# Designing a minibinder for a Deinococcus CHRD domain-containing protein

The target is a CHRD domain-containing protein from Deinococcus, or possibly one domain of it: MQARTLILGVFSLILASCAQQVPAGTSGLFAKLQGSNVVPAVTTDAWGYANATLNGTDLNITGAFYRLSGKATSIELRQAKVGSNGGTVVCTLDIPEASREAKTGSFGKLCTAKDHGIQEDLVKTGNYYITVNTAANPAGEIRGQLGYE

The starting binder is a 93-residue helical miniprotein: LEKEVEALENMSEEQLEKLAEKVFEAKEKGDPDAMMKKLRKMFRKAEKVYDKVKDRDDKLSEKVENIMNQIRALMNMLGGDGAAAAAAAAAAQ

Computed backbone of the complex, before any changes:
């Protein structure tokens, strides 16, 4: 097809069978954000999710939160295995202006090895988590580990 | 367009949460391609509303922007921006 037919002026030729720039089966990483995942667990109606893609050491994160107890004071990527808390913030995620005062909103960030110390092996083994912090729960209201589905 | 403005102005946080639940359901056991088409259509309508209101109603434009960001996140989760690039590469096979 690329070798192929109609395809005349638009494509950036690459390619026959095989010029792959991204490995097949690179599904995104996913986290479900819940109070029960916080350590210690938090009782909340809030929940959320994050989707991330890993391209080399570039971890591109997007997600949303619903029914927070108050505005998110920060949203952070931290390093720890499930059931443990990370000591330092790895990457502070961006909360768009439209979501900064909202109890339901979105977030995202490109976190990299260069700027944030992202380690590919730790991503692939589920050793990074996202936490959404609020004034009522400054150590996290909802949390989830990023992992392959 | 004015109907779409009113619809987005009246959209509740509960409706956004329910949309997210439907997207997750479509991903796991529904028709994700149909849901993606629906999400793209919703996003385009929201863009038109945003463009219409962004210079004259700060509160509404912020709400519409929040809705657009949430739809974008759902589209990324369902298909992904890296998955969109990977889907182009994977559709090579």

The target's site lies mostly on strands, which carry the aromatic F30, W47, Y49 and Y66 along with small or polar residues such as N51, T62, G63 and T104. A helix supplies E97, A98 and S99, and loops add R67 and E149. The binder faces this surface with helices 2 and 4.

All structures and outcomes here are computed predictions, untested by experiment. Each mutant is made from, and compared with, the best design so far, called the parent sequence.

## The aromatic strands and their edges

What happens when helix 2 takes E13D and A20V? The mutant is predicted to bind better and becomes the parent sequence. Valine keeps alanine's contacts with the target's W47 and Y66 and also reaches Y49, while aspartate adds a hydrogen bond to the target's T104. Fuller packing against the rings may help, though the substitutions cannot be judged separately.

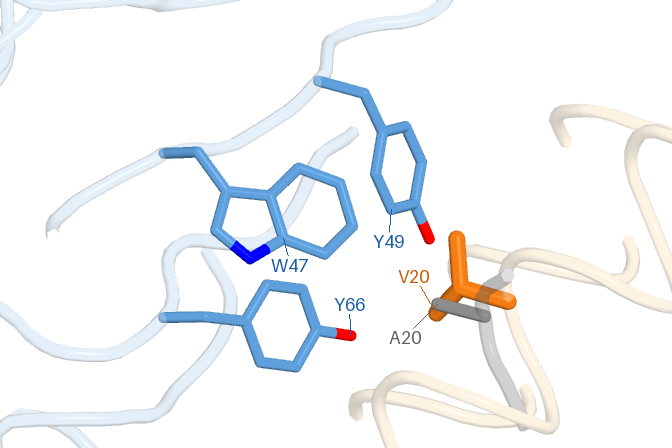
A20V, with the old side chain in gray, the new one in orange and the target's W47, Y49 and Y66 in blue. Only one of the repeated predictions is pictured each time, with dashes for its possible hydrogen bonds; some don't hold up in repeat predictions, and the text doesn't count them.

How do Q70E and A73I fare on helix 4? Predicted binding is much worse, and the binder cannot be placed reliably. In the parent sequence, Q70 hydrogen-bonds to the target's Y66, and A73 grazes its Y49, T62 and G63. A buried charge or crowding could be responsible.

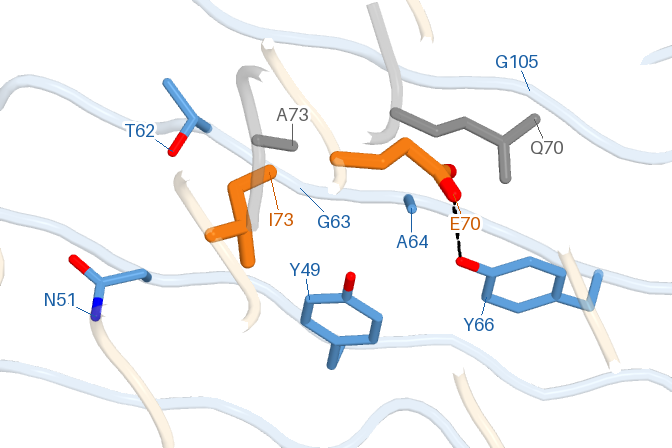
Q70E and A73I beside the target's Y49, T62, G63 and Y66.

What about F24I on helix 2 with E65K on helix 4? This pair is predicted to bind worse. F24 lay against the target's F30 and Y49, and E65 against its A98, but neither replacement holds a lasting contact. Isoleucine may lack the reach and flat face that suit these rings.

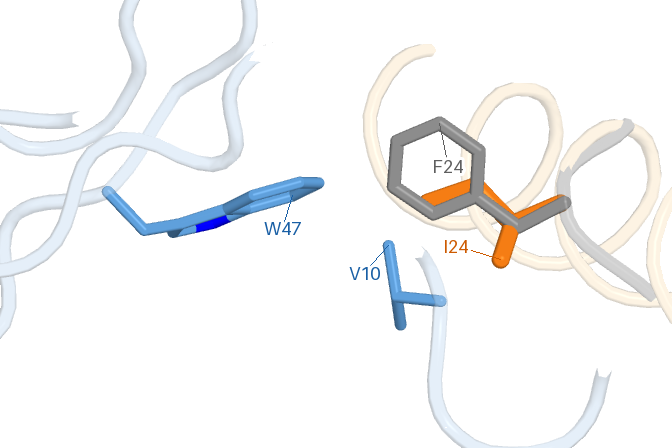
F24I with the target's V10 and W47, the old binder overlaid on the new pose.

Where do N66Y and L74I, both on helix 4, lead? To much worse predicted binding, with no dependable placement. The binder's N66 had hydrogen-bonded to the target's S99 and T104 backbone, and L74 had rested on the target's Y49. Tyrosine may be too large for asparagine's polar niche, though isoleucine's different shape could also matter.

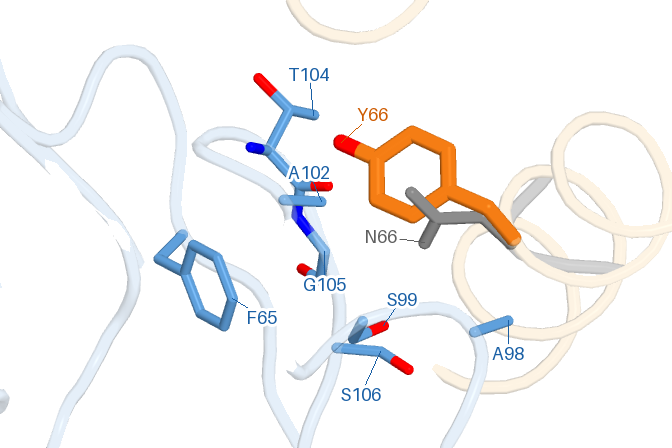
N66Y overlaid on the earlier pose, near the target's A98, S99 and T104.

What if helix 4 carries N69Q and A73L? Binding is expected to be worse. Glutamine stays peripheral, while leucine packs against the target's Y49, T62 and G63. The binder shifts, however, and loses contacts that include N66's hydrogen bond to the target's S99. Added bulk in one place may cost contacts elsewhere along a helix.

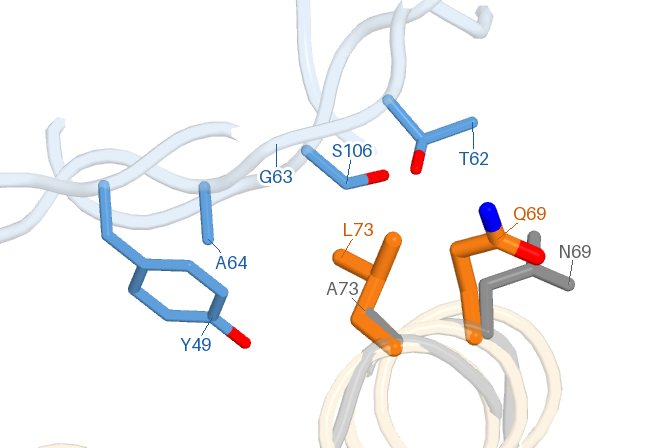
A73L and N69Q with the target's Y49, T62, G63 and S106, the old binder overlaid on the new pose.

How does the binder respond to V20I on helix 2 and L74K on helix 4? It is predicted to bind far worse, and no trustworthy complex emerges. Both original residues packed against the target's Y49. Isoleucine may overfill valine's space among the rings, or lysine's charge may be costly to bury.

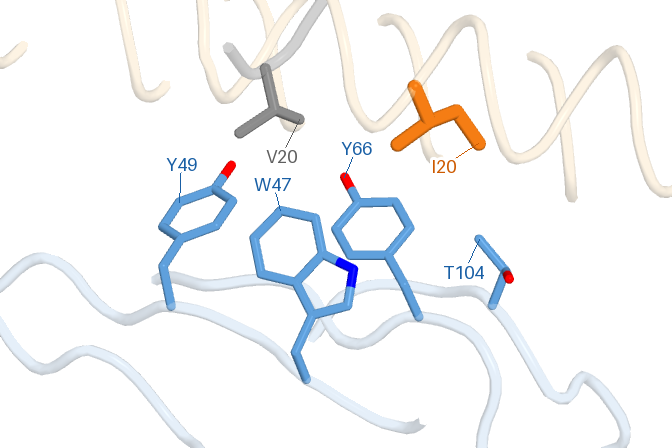
V20I overlaid on the earlier pose, among the target's W47, Y49 and Y66.

What comes of N69S on helix 4 with D81Y on helix 5? Modelled binding is worse. Binder position 69 only brushes the target before and after, and position 81 has no stable contact in either form. The binder moves, but the contacts do not explain the loss.

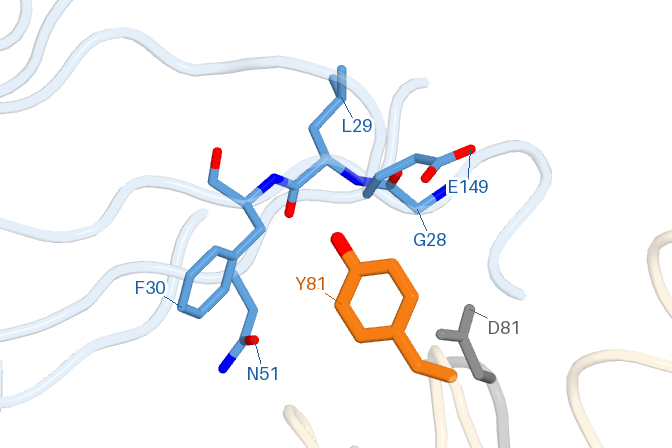
D81Y with the target's F30, N51 and E149, the old binder overlaid on the new pose.

## Beside the target's helix

What does E62M do alone on helix 4? It is predicted to bind better, so it joins the parent sequence. Glutamate only grazed the target's A98, whereas methionine packs against its E97. A plausible benefit is the removal of a negative charge near that acidic residue.

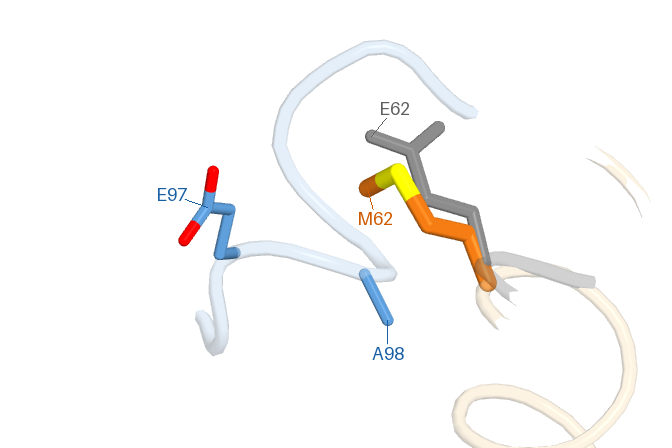
E62M beside the target's E97 and A98.

And E65R, one turn along? Predicted binding is about the same, and the parent sequence keeps glutamate. Either side chain leans on the target's A98, suggesting that this contact depends on the carbon stem more than the charged tip.

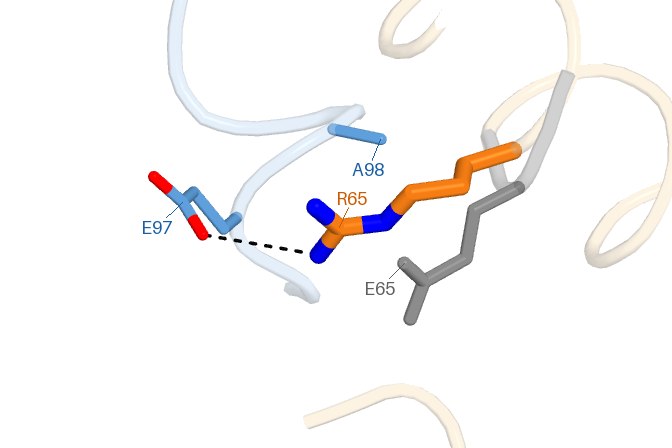
E65R beside the target's E97 and A98.

## Across the face of the strands

What follows from A73V and M77Y on helix 4? The prediction is better binding, and both are carried forward. Alanine packed only against the target's G63, while valine also covers Y49 and T62. Tyrosine keeps methionine's contact with the target's N51 and trades Y49 for F30. A compact branch over glycine and a ring against a ring both make chemical sense, but neither is tested alone.

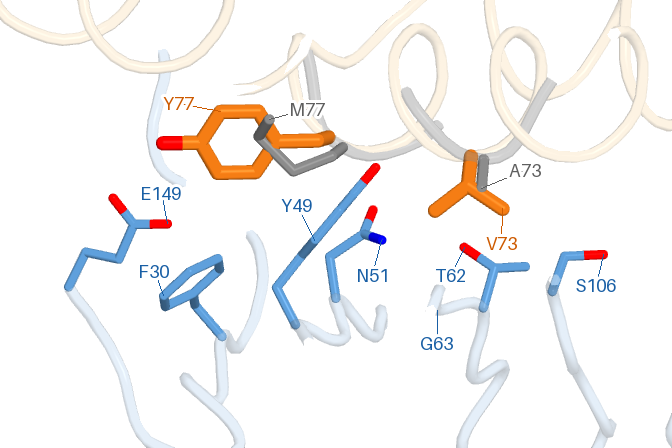
A73V and M77Y against the target's F30, Y49, N51, T62 and G63.

How does helix 2 handle E17F with F24I? The mutant is expected to bind much worse. E17 had a salt bridge to the target's R67, a hydrogen bond to W47 and packing that extended to Y66; phenylalanine retains only packing on W47. I24 scarcely reaches the target's F30, and the shifted binder brings its E28 near the target's E149, where like charges may repel.

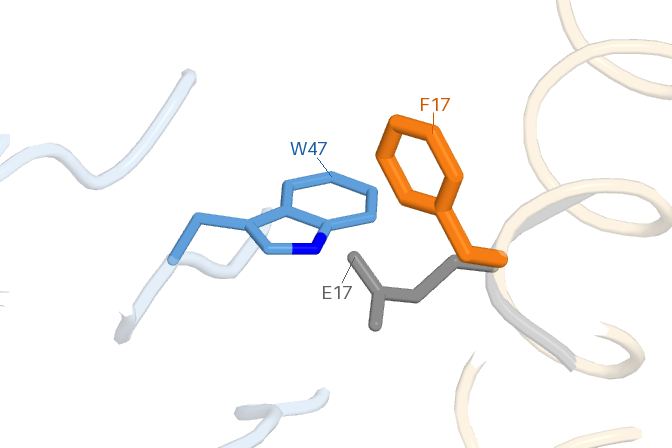
E17F with the target's W47, the old binder overlaid on the new pose.

What is the effect of K27Q on helix 2 with V73L on helix 4? Computed binding is far worse. Glutamine gives up only a faint contact with the target's E149. Leucine leaves the target's Y49 for A64, and hydrogen bonds from the binder's N66 and N76 to the target's S99 and T62, respectively, disappear. Both L73 mutants lose the S99 bond, hinting that leucine displaces the helix.

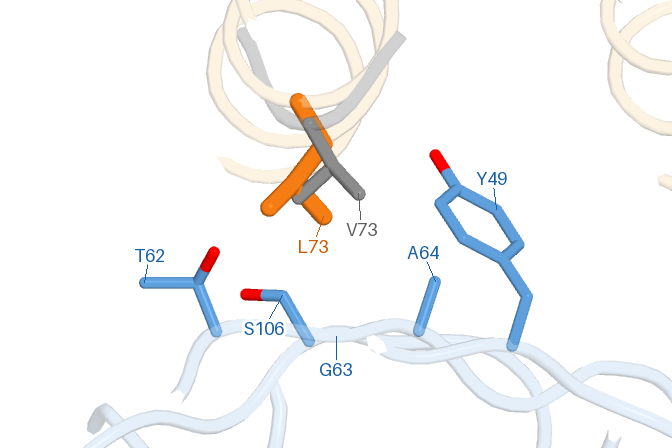
V73L with the target's Y49, T62, G63 and A64, the old binder overlaid on the new pose.

What changes with Q70I and L74H on helix 4? This mutant is predicted to bind better and becomes the parent sequence. Q70's hydrogen bond to the target's Y66 goes, but histidine bonds to both Y66 and Y49, a ring that leucine had only skimmed in the parent sequence. Isoleucine settles on the target's T104 and G105. The positions appear to exchange polar and nonpolar roles, so the gain may depend on the pair.

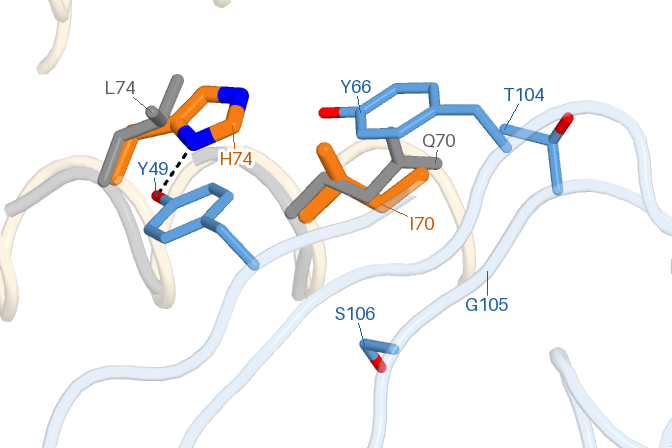
Q70I and L74H with the target's Y49, Y66, T104 and G105.

## Helix 3 and the end of helix 4

Where do M35I on helix 3 and N76S on helix 4 leave the design? Predicted binding is essentially unchanged, and neither is kept. Binder position 35 has no steady partner either way, and serine reproduces asparagine's hydrogen bonds to the target's N51 and T62.

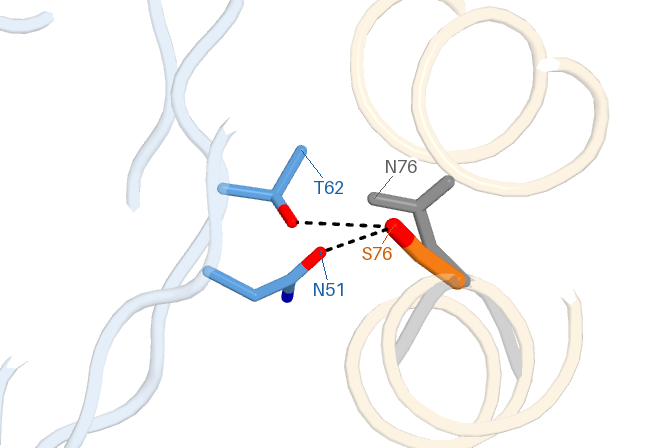
N76S beside the target's N51 and T62.

How about K38L on helix 3? It is expected to bind about as well as the parent sequence, which stays as it is. Neither lysine nor leucine engages the target consistently, so the added hydrophobic surface presumably has nothing there to cover.

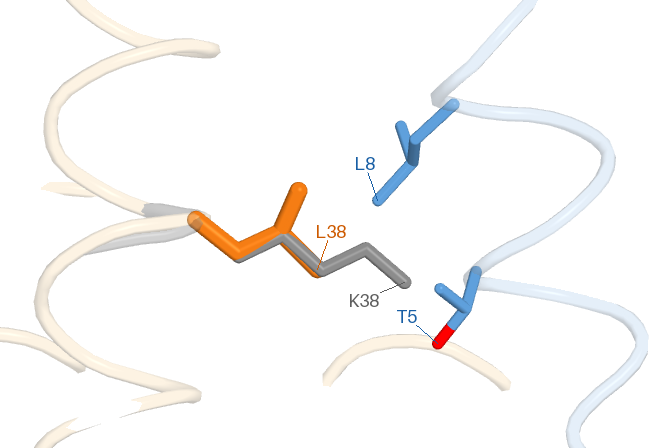
K38L with the target's T5 and L8, the old binder overlaid on the new pose.

## Around the target's W47 and E97

What results from V20G on helix 2 and M62K on helix 4? The pair is predicted to bind worse, although lysine forms a salt bridge with the target's E97. Glycine gives up valine's packing on the target's W47, Y49 and Y66, retaining just a graze of Y66. That loss, with glycine's tendency to loosen helices, is the likelier cause.

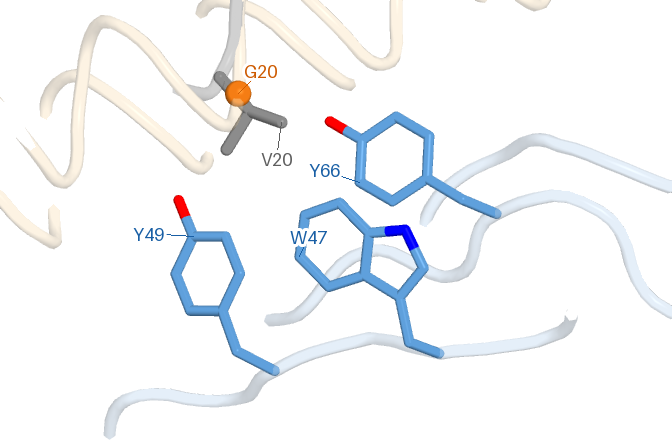
V20G among the target's W47, Y49 and Y66.

What if M62R on helix 4 comes with P32T on helix 3? Modelled binding holds about level, and neither is adopted. Binder position 32 has no lasting contact, and arginine merely brushes the target's A98 where methionine packed on E97 and A98. Avoiding glutamate at 62 may therefore matter more than methionine's packing.

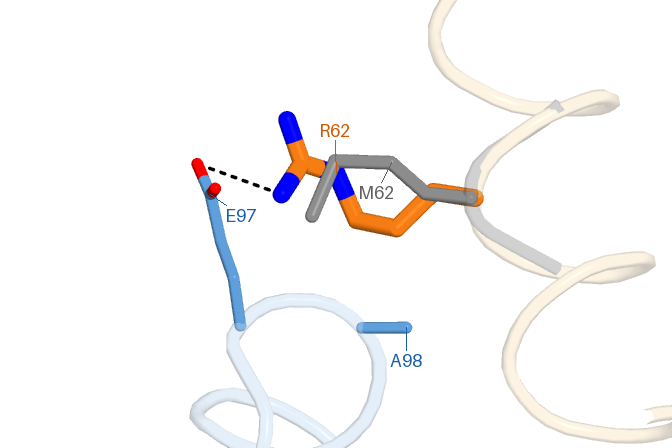
M62R beside the target's E97 and A98.

What does the charge reversal E17K do on helix 2? It makes predicted binding worse, so glutamate stays. Lysine still lies on the target's W47, but loses the hydrogen bond to it, the packing on Y66 and the salt bridge with R67. This lone substitution suggests that a long side chain is not enough here without its acidic tip.

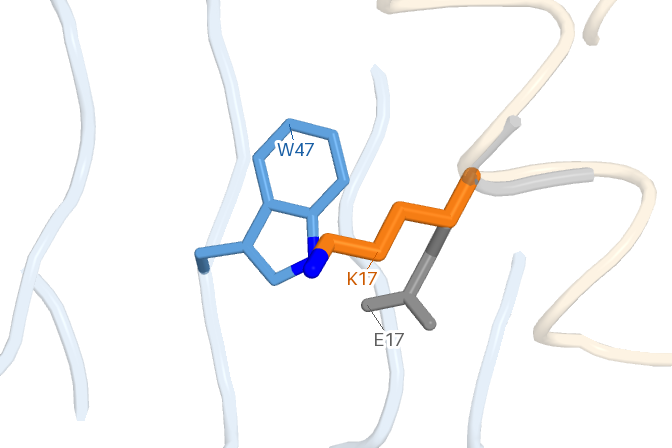
E17K with the target's W47, the old binder overlaid on the new pose.

## The whole interface

The best design combines E13D, A20V, E62M, Q70I, A73V, L74H and M77Y. It is predicted to bind far better than the start, with a confidently modelled interface.

Its sequence is: LEKEVEALENMSDEQLEKLVEKVFEAKEKGDPDAMMKKLRKMFRKAEKVYDKVKDRDDKLSMKVENIMNIIRVHMNYLGGDGAAAAAAAAAAQ

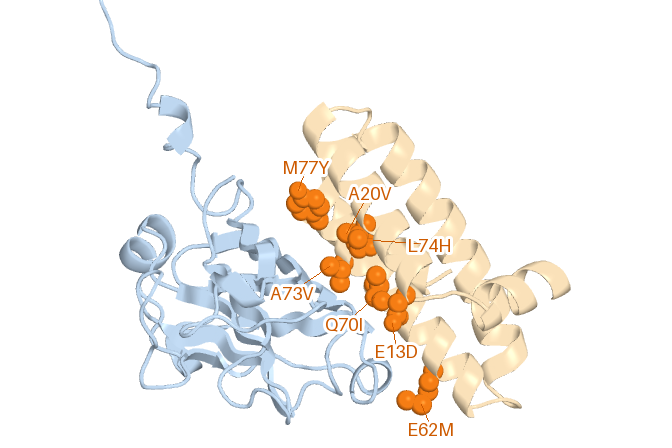
The final complex, with the target in pale blue, the binder in pale orange and side chains that differ from the start as orange spheres.

On binder helix 2, the predictions favor glutamate at 17 for the target's W47 and R67, valine at 20 among its W47, Y49 and Y66, and phenylalanine at 24 against its F30, W47 and Y49. Aspartate at 13 adds a hydrogen bond to the target's T104.

On helix 4, they favor methionine or arginine at 62, near the target's E97, and small hydrogen-bonding side chains: asparagine at 66, and asparagine or serine at 76. Over the strands, they favor branched hydrophobic residues, isoleucine at 70 and valine at 73, with histidine at 74 bonding to the target's tyrosines and tyrosine at 77 against its F30.

They argue against lysine at binder position 17 and glutamate at 62. With less certainty, since these substitutions come in pairs, they also disfavor phenylalanine at 17, glycine or isoleucine at 20, losing the ring at 24, a bulky ring at 66, leucine or isoleucine at 73, and charged side chains at 70 or 74.